The target is a GreA/GreB family elongation factor from Ramlibacter.

Target sequence: MQSFVPRPPGRIVTQTDYVHLTRLLREGGPELPGASEVELALREGVLLASSSVAPGVVTMGAQVFLVGDADEPPTQVTLVYPQDADSASGRISVLSPLGAGLFGLSVGETASWRAFGRVHSARIVSVLAKHANARGVAP

Starting nanobody, numbered sequentially along the chain: EVQLVESGGGLVQAGGSLRLSCVASGITISGDLMAWYRQPPGNERDWVATILLDLIYYADSVKGRFTVSRDNAKNTLYLQMNSLEPEDTATYYCWDQNYNIWGQGTLVTVSS

Co-folded model of the target and the binder:
């Protein structure tokens, strides 16, 4: 009998991201590697208004600080739409393996993704949401 | 011009201490992921420590001996190195991930 691995918590999705990603998936090609994982998150995730989402949730535009195995350098990535991806600057597509693995997770959770023939994982230790500074401009 | 300049390296006896500085110009580092790396003579560059805001992570080989800090008013990143060992001998580099730039390095030599 195999030991049970705890299921990760469900993904949290803002209404804004839901609308934009649903449009992206409908209009974007079906061949993007993370599309099915993002589709699953949109279908089965917890849908919240953006004002109701905790700051530690990985939303579109978020800067995410990741810590992998011991003695590997932590890294920061920014979750973006495919047309804005630039790996040299750390901007990763939400439809990439890593991007799809991060979307809708929260600080404290571990993202998993498959690349180069193996499974990778990293713990999410900090999230800076795109709209963090917009909070300070309330009327 | 965007630039990182390391300083504070030198010759020190085992058990000694040094503080390295990395002064940034042309950019503001306060919100950036920054790191210290080192390259021992004839070897690959190794990760030493990373800082983002108040989050700081260290390679196991330097934990408890090295401390990273940042002075945003001086736009400077520091590496305090205590209990130095000969294997800490290396050229030390700072790196800003946001701009993907490296400093020129500062040599630390630890004699036995």
């Amino acid at each position: 009998m195999q030991s049970f691995v705890p299921r990760p918590p469900g993904r949290i999705v803002t209404q804004t991201d839901y609308v934009h990603l649903t449009r992206l998936l409908r209009e974007g090609g079906p061949e993007l590697p993370g599309a099915s994982e993002v589709e699953l998150a949109l279908r089965e995730g917890v849908l919240l208004a953006s004002s109701s989402v905790a700051p530690g949730v990985v939303t579109m535009g978020a800067q995410v600080f990741l810590v992998g195995d011991a003695d590997e350098p932590p890294t920061q990535v920014t979750l973006v739409y495919p047309q804005d991806a630039d790996s040299a600057s750390g901007r990763i597509s939400v439809l990439s393996p890593l991007g799809a693995g991060l979307f809708g997770l929260s600080v404290g959770e571990t993202a998993s993704w498959r690349a180069f023939g193996r499974v990778h994982s990293a713990r999410i230790v900090s999230v800076l949401a795109k709209h963090a500074n917009a909070r300070g401009v309330a009327p | 011009e965007v630039q990182l300049v390391e300083s504070g390296g030198g010759l020190v006896q085992a058990g000694g201490s040094l503080r390295l500085s990395c002064v940034a110009s042309g950019i503001t580092i306060s919100g950036d992921l920054m790191a210290w790396y080192r390259q021992p003579p004839g070897n690959e560059r190794d990760w030493v420590a990373t800082i983002l805001l108040d989050l700081i992570y260290y390679a196991d080989s330097v934990k408890g001996r090295f401390t990273v800090s940042r002075d945003n008013a001086k736009n400077t990143l520091y590496l305090q190195m205590n209990s130095l060992e000969p294997e800490d001998t290396a050229t030390y580099y700072c790196w800003d991930q946001n701009y993907n730039i490296w400093g020129q390095g500062t040599l630390v030599t630890v004699s036995s």

All structures and binding effects described here are computed, and none has been measured.

What happens when the binder takes the replacements T50→W and L52→Y in CDR2, where both old residues rest against the target's F65 and T50 also touches its P74? Together they are predicted to diminish binding sharply, so the starting design remains the running best. The mutant has no reliable placement on the target. Two large rings probably crowd this patch, though their effects cannot be separated.

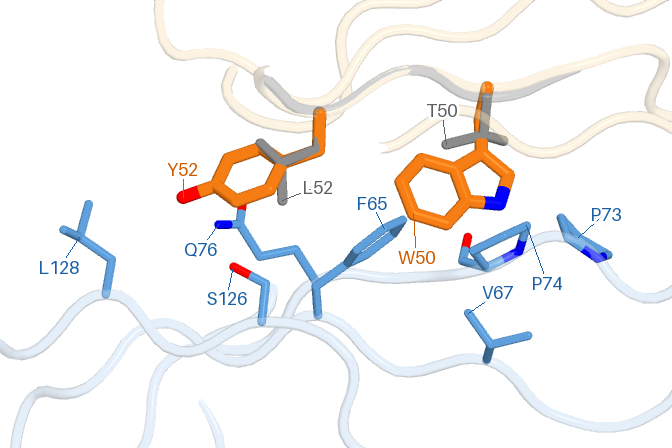
T50→W and L52→Y laid onto the earlier pose near target F65 and P74, with old side chains gray, new ones orange and target residues blue. In every panel, a dashed line is a polar contact in that particular model; the text goes by what most predictions agree on, which may be fewer bonds.

How does G31→N fare in CDR1, where the glycine makes no lasting contact with the target? It is predicted to boost binding and joins the running best. N31 grazes the target's R135. So light a touch explains little, although replacing a flexible glycine may also steady the loop.

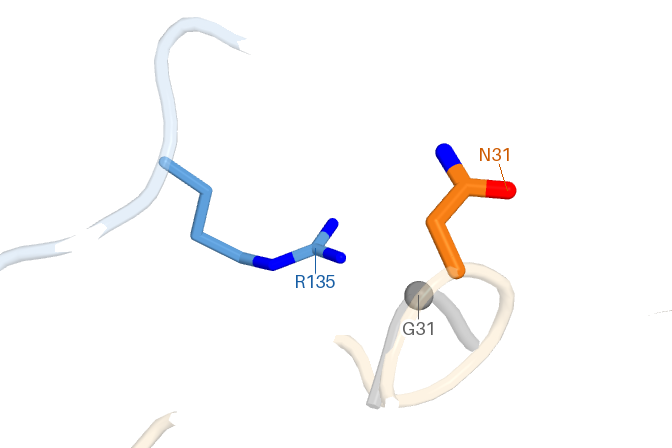
G31→N with target R135.

Binder Y57, in CDR2, lies against target F65, V67 and P74, while N100, in CDR3, just brushes target A88. What do Y57→W and N100→P do? Predicted binding is greatly diminished, and neither is kept. No convincing complex forms. Tryptophan may be too bulky, or proline may distort CDR3.

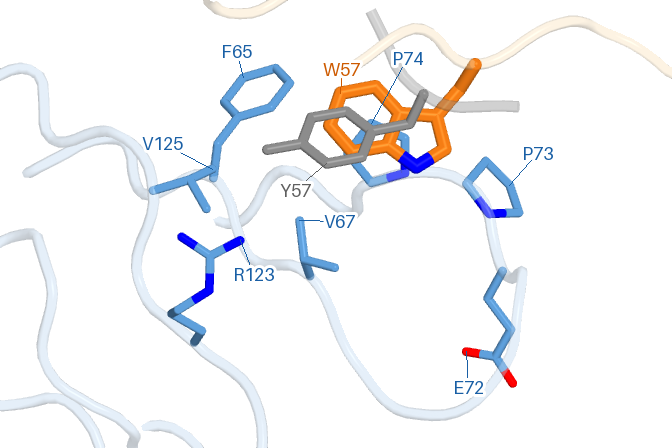
Y57→W near target F65, V67 and P74.

Does L53→Y matter, given that this CDR2 leucine has no consistent target contact? Binding is predicted to stay about the same, and the running best stands. Y53 only skims target L128, apparently too lightly to help.

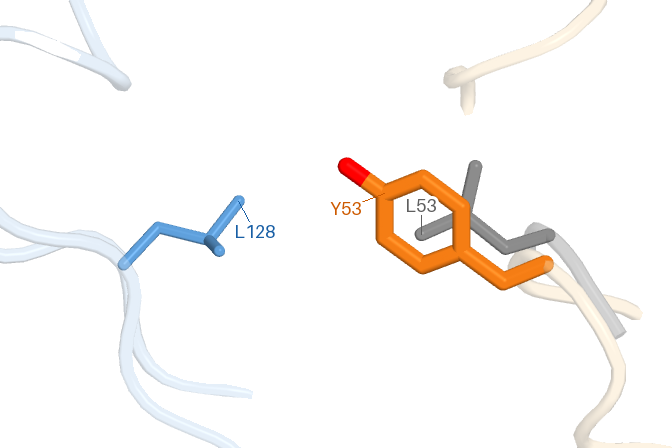
L53→Y with target L128.

What about L55→N with Y57→A, where CDR2's L55 touches target F65 and Y57 covers F65, V67 and P74? The pair is predicted to diminish binding severely and is dropped. The mutant finds no dependable pose. Both replacements strip away nonpolar surface, which likely leaves the target's hydrophobic patch poorly covered.

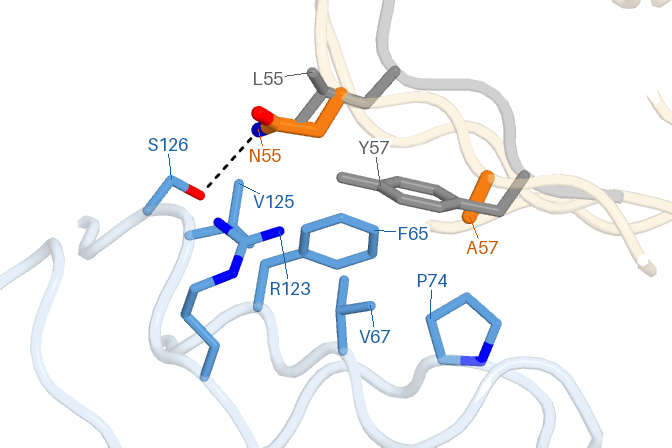
L55→N and Y57→A near target F65, V67 and P74.

In the running best, binder T50 sits against target P74. What follows from T50→Y alone? A steep fall in predicted binding rules the mutant out. Its position on the target is uncertain. As with the earlier tryptophan, a ring probably needs more room than this site offers.

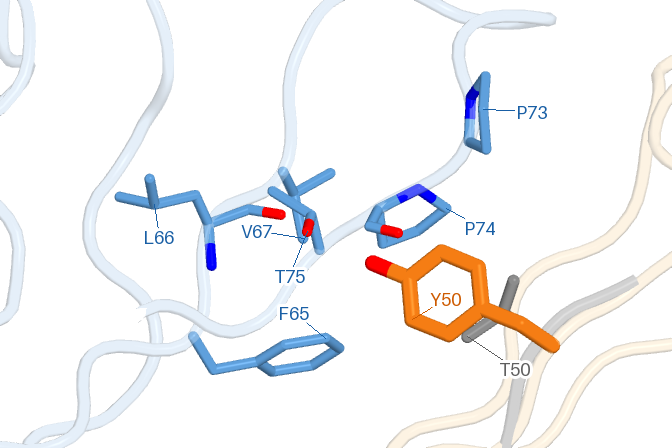
T50→Y laid onto the earlier pose near target F65, P74 and T75.

How does L52→F do, when the binder's leucine currently meets target F65 and Q76? It is predicted to diminish binding, so leucine stays. F52 still touches F65, but now reaches target S126 instead of Q76. The flat, rigid ring seems to fit less well than the branched leucine, even though both are hydrophobic.

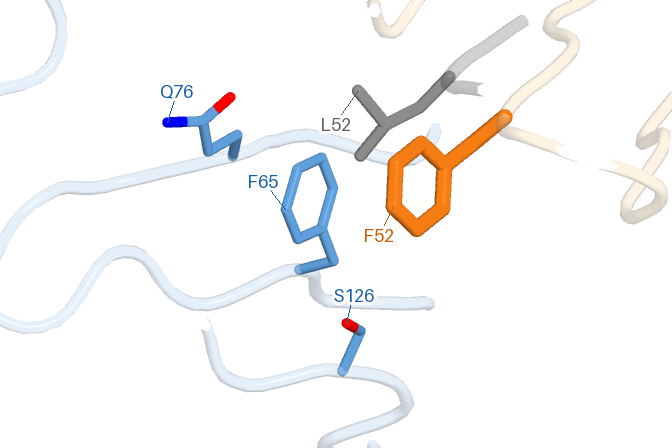
L52→F with target F65, Q76 and S126.

What is the effect of Y57→N alone, replacing the binder ring that lies on target F65, V67 and P74? The replacement is predicted to diminish binding heavily and is discarded. No credible pose emerges. A short polar amide presumably cannot cover the nonpolar surface that tyrosine spans.

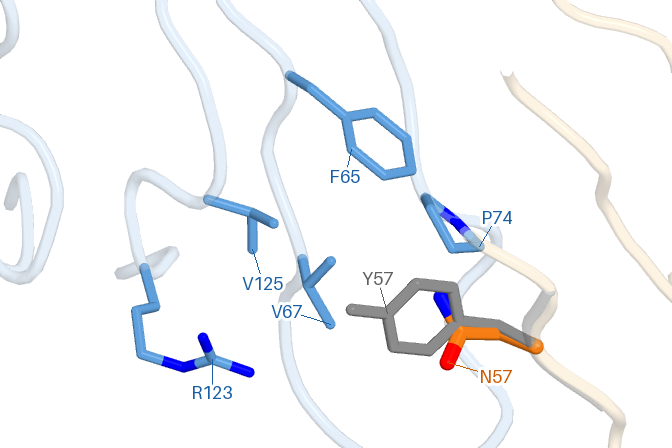
Y57→N laid onto the earlier pose near target F65, V67 and P74.

Binder L53 has no regular target contact, and CDR3's Y99 only brushes target V137. What comes of L53→Y with Y99→A? This mutant is predicted to boost binding, and both replacements enter the running best. Y53 again skims target L128, while A99 makes no stable contact. Since L53→Y alone changed little, the gain probably comes from Y99→A or from the combination. The contacts do not show why.

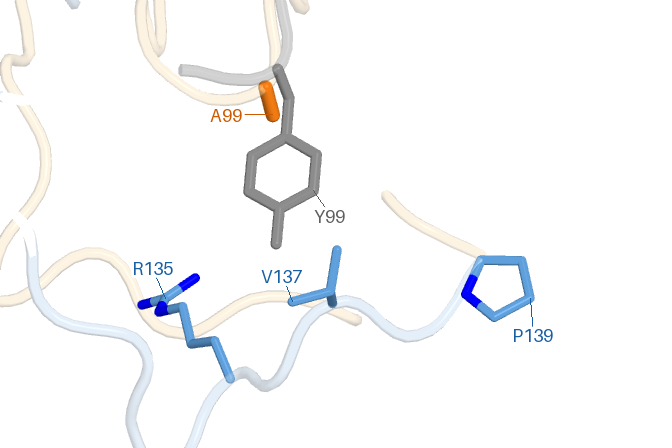
Y99→A near target R135, V137 and P139.

In CDR1, D32 has no persistent target contact, whereas L33 presses on target F65, T75 and Q76. How do D32→N and L33→V fare? Predicted binding gets a boost, making this the new running best. N32 still has no steady partner, and V33 keeps F65 and Q76 but releases T75. Elsewhere, binder T50 regains contact with F65, and binder L55 reaches target V125. The smaller valine may let CDR2 settle closer, but removing the aspartate's charge could also contribute.

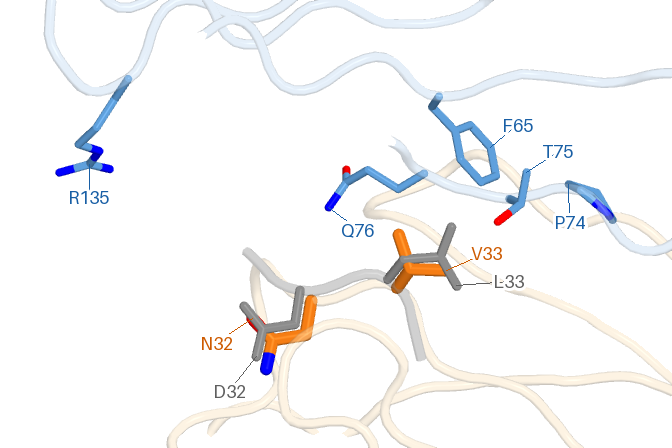
D32→N and L33→V near target F65, T75, Q76 and R135.

With binder V33 on target F65 and Q76, and Y57 on F65, V67 and P74, what do V33→I and Y57→W bring? They are predicted to diminish binding markedly, and the running best is unchanged. The mutant cannot be placed with confidence. Tryptophan at 57 has now appeared in two such mutants, which casts suspicion on it, though neither tests it alone.

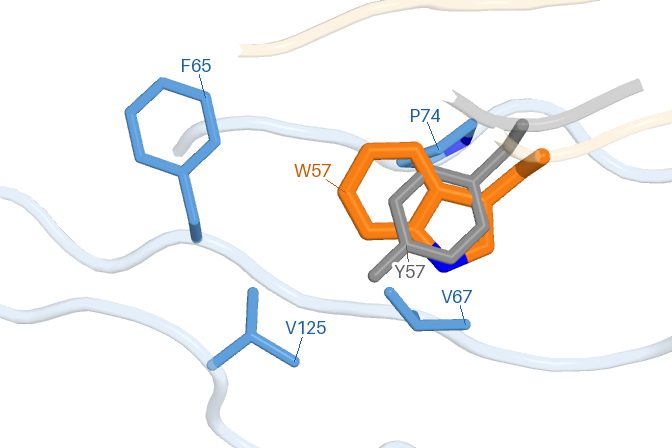
Y57→W near target F65, V67 and P74.

What if the same binder residues, sharing target F65 and flanking it at Q76, V67 and P74, become V33→N and Y57→V? Binding is predicted to be far diminished, so both are set aside. No trustworthy pose remains. Asparagine puts a polar group beside F65, and valine lacks tyrosine's reach; either could be responsible.

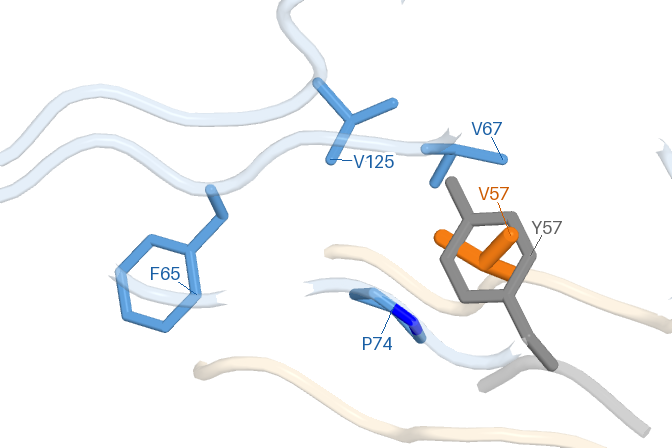
Y57→V near target F65, V67 and P74.

Binder L52 now leans on target F65. What does L52→D do? The computation predicts strongly diminished binding, and leucine is retained. The mutant has no well-defined pose. Burying a carboxylate against a phenyl ring would cost it its surrounding water while offering no hydrogen-bond partner in return.

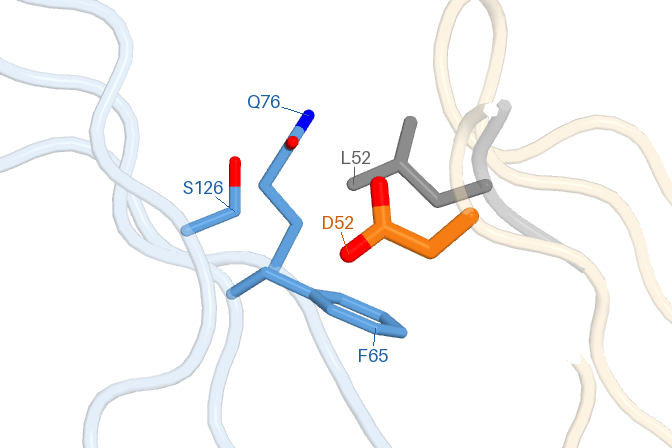
L52→D laid onto the earlier pose near target F65, Q76 and S126.

How does T50→I fare, given that the binder's threonine touches target F65 and P74? It is predicted to diminish binding by a wide margin and is not kept. No reliable complex results. Isoleucine shares threonine's branching but is larger and lacks its hydroxyl. Taken with the aromatic replacements, this suggests a tight space.

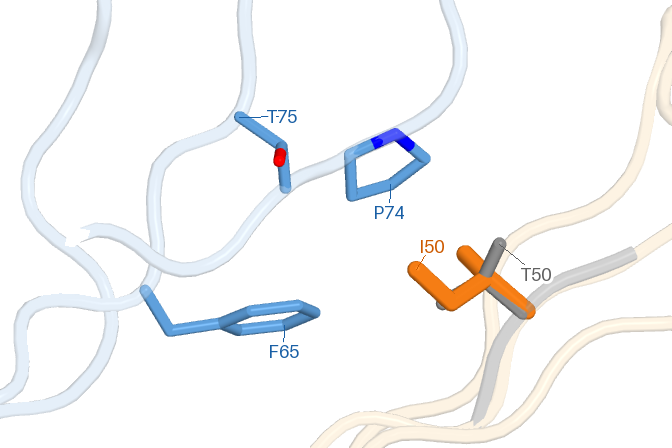
T50→I laid onto the earlier pose near target F65, P74 and T75.

What happens with L52→V, at the binder leucine that contacts target F65? Predicted binding diminishes drastically, leaving the running best in place. The mutant does not settle convincingly on the target. Valine may be too short to reach F65. Since larger rings and a charge also did worse, the site appears to favor leucine's particular length and shape.

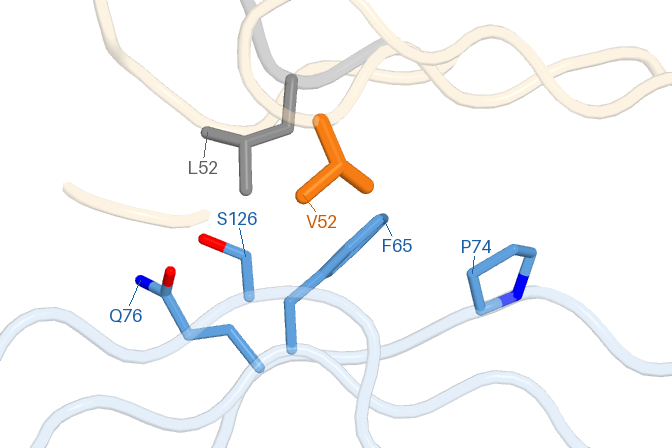
L52→V laid onto the earlier pose near target F65 and Q76.

And Y57→R, at the binder's contact with target F65, V67 and P74? A large loss of binding is predicted, so tyrosine stays. The pose is again unresolved. Arginine has length, but its charged, flexible side chain is probably a poor substitute for a ring on this nonpolar surface.

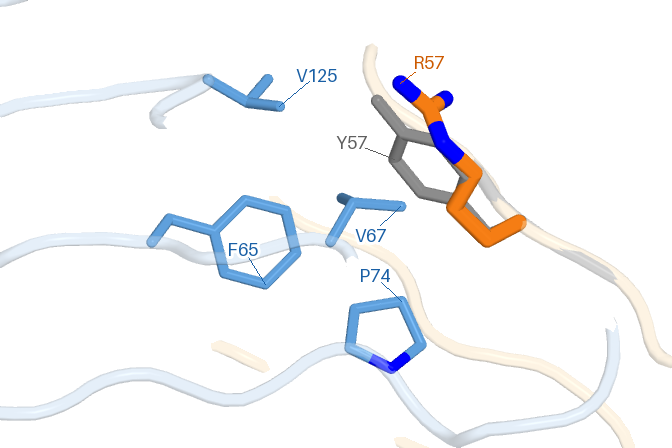
Y57→R near target F65, V67 and P74.

Binder V33 touches target F65 and Q76, and L55 touches F65 and V125. What results from V33→L with L55→F? Predicted binding is essentially unchanged, and the running best holds. L33 recovers target T75 and F55 adds target S126, but binder T50 loses F65. These gains and losses may cancel, so touching more residues need not mean a better fit.

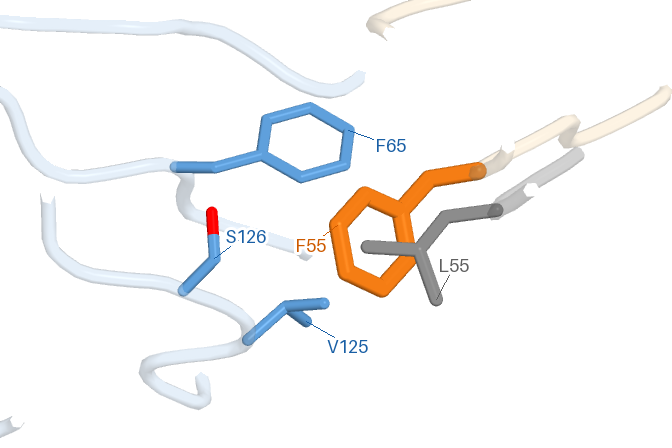
L55→F with target F65, V125 and S126.

The best design overall carries G31→N, D32→N, L33→V, L53→Y and Y99→A. It is predicted to bind much better than the start, with moderate confidence in the modelled interface.

Final sequence: EVQLVESGGGLVQAGGSLRLSCVASGITISNNVMAWYRQPPGNERDWVATILYDLIYYADSVKGRFTVSRDNAKNTLYLQMNSLEPEDTATYYCWDQNANIWGQGTLVTVSS

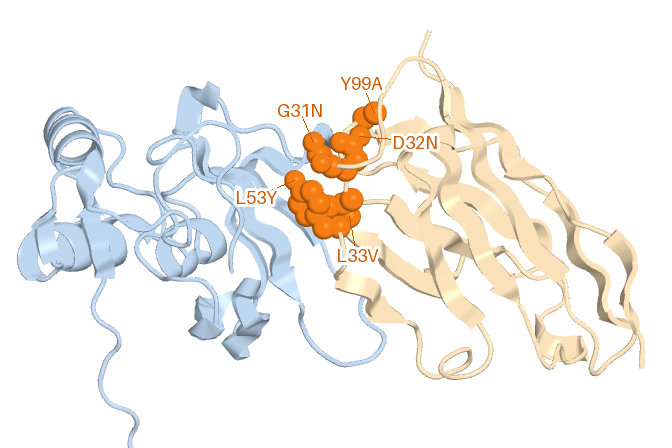
The final complex, with the target pale blue, the binder pale orange and side chains that differ from the start as orange spheres.

The predictions favor a binder that closely covers the target's strand residues F65 and V67 and the neighboring loop residue P74. That calls for a small threonine at binder position 50, leucine at 52 and tyrosine at 57. Positions 33 and 55 suit hydrophobic side chains, with valine and leucine in the best design, and leucine and phenylalanine tolerated as a pair.

Around this core, the binder's framework W47 lies along the target loop from D71 to P74, D60 makes a backbone hydrogen bond with target D71 despite their like charges, and Q97 in CDR3 hydrogen-bonds to target T75 and the backbone of Q76. None of these was varied, so their need for those exact side chains is untested.

The predicted gains come with changes in CDR1 and at the margins of the interface, including asparagine at 31 and alanine at 99. The predictions argue against extra bulk at 50, a shorter, aromatic or charged side chain at 52, and giving up the tyrosine at 57.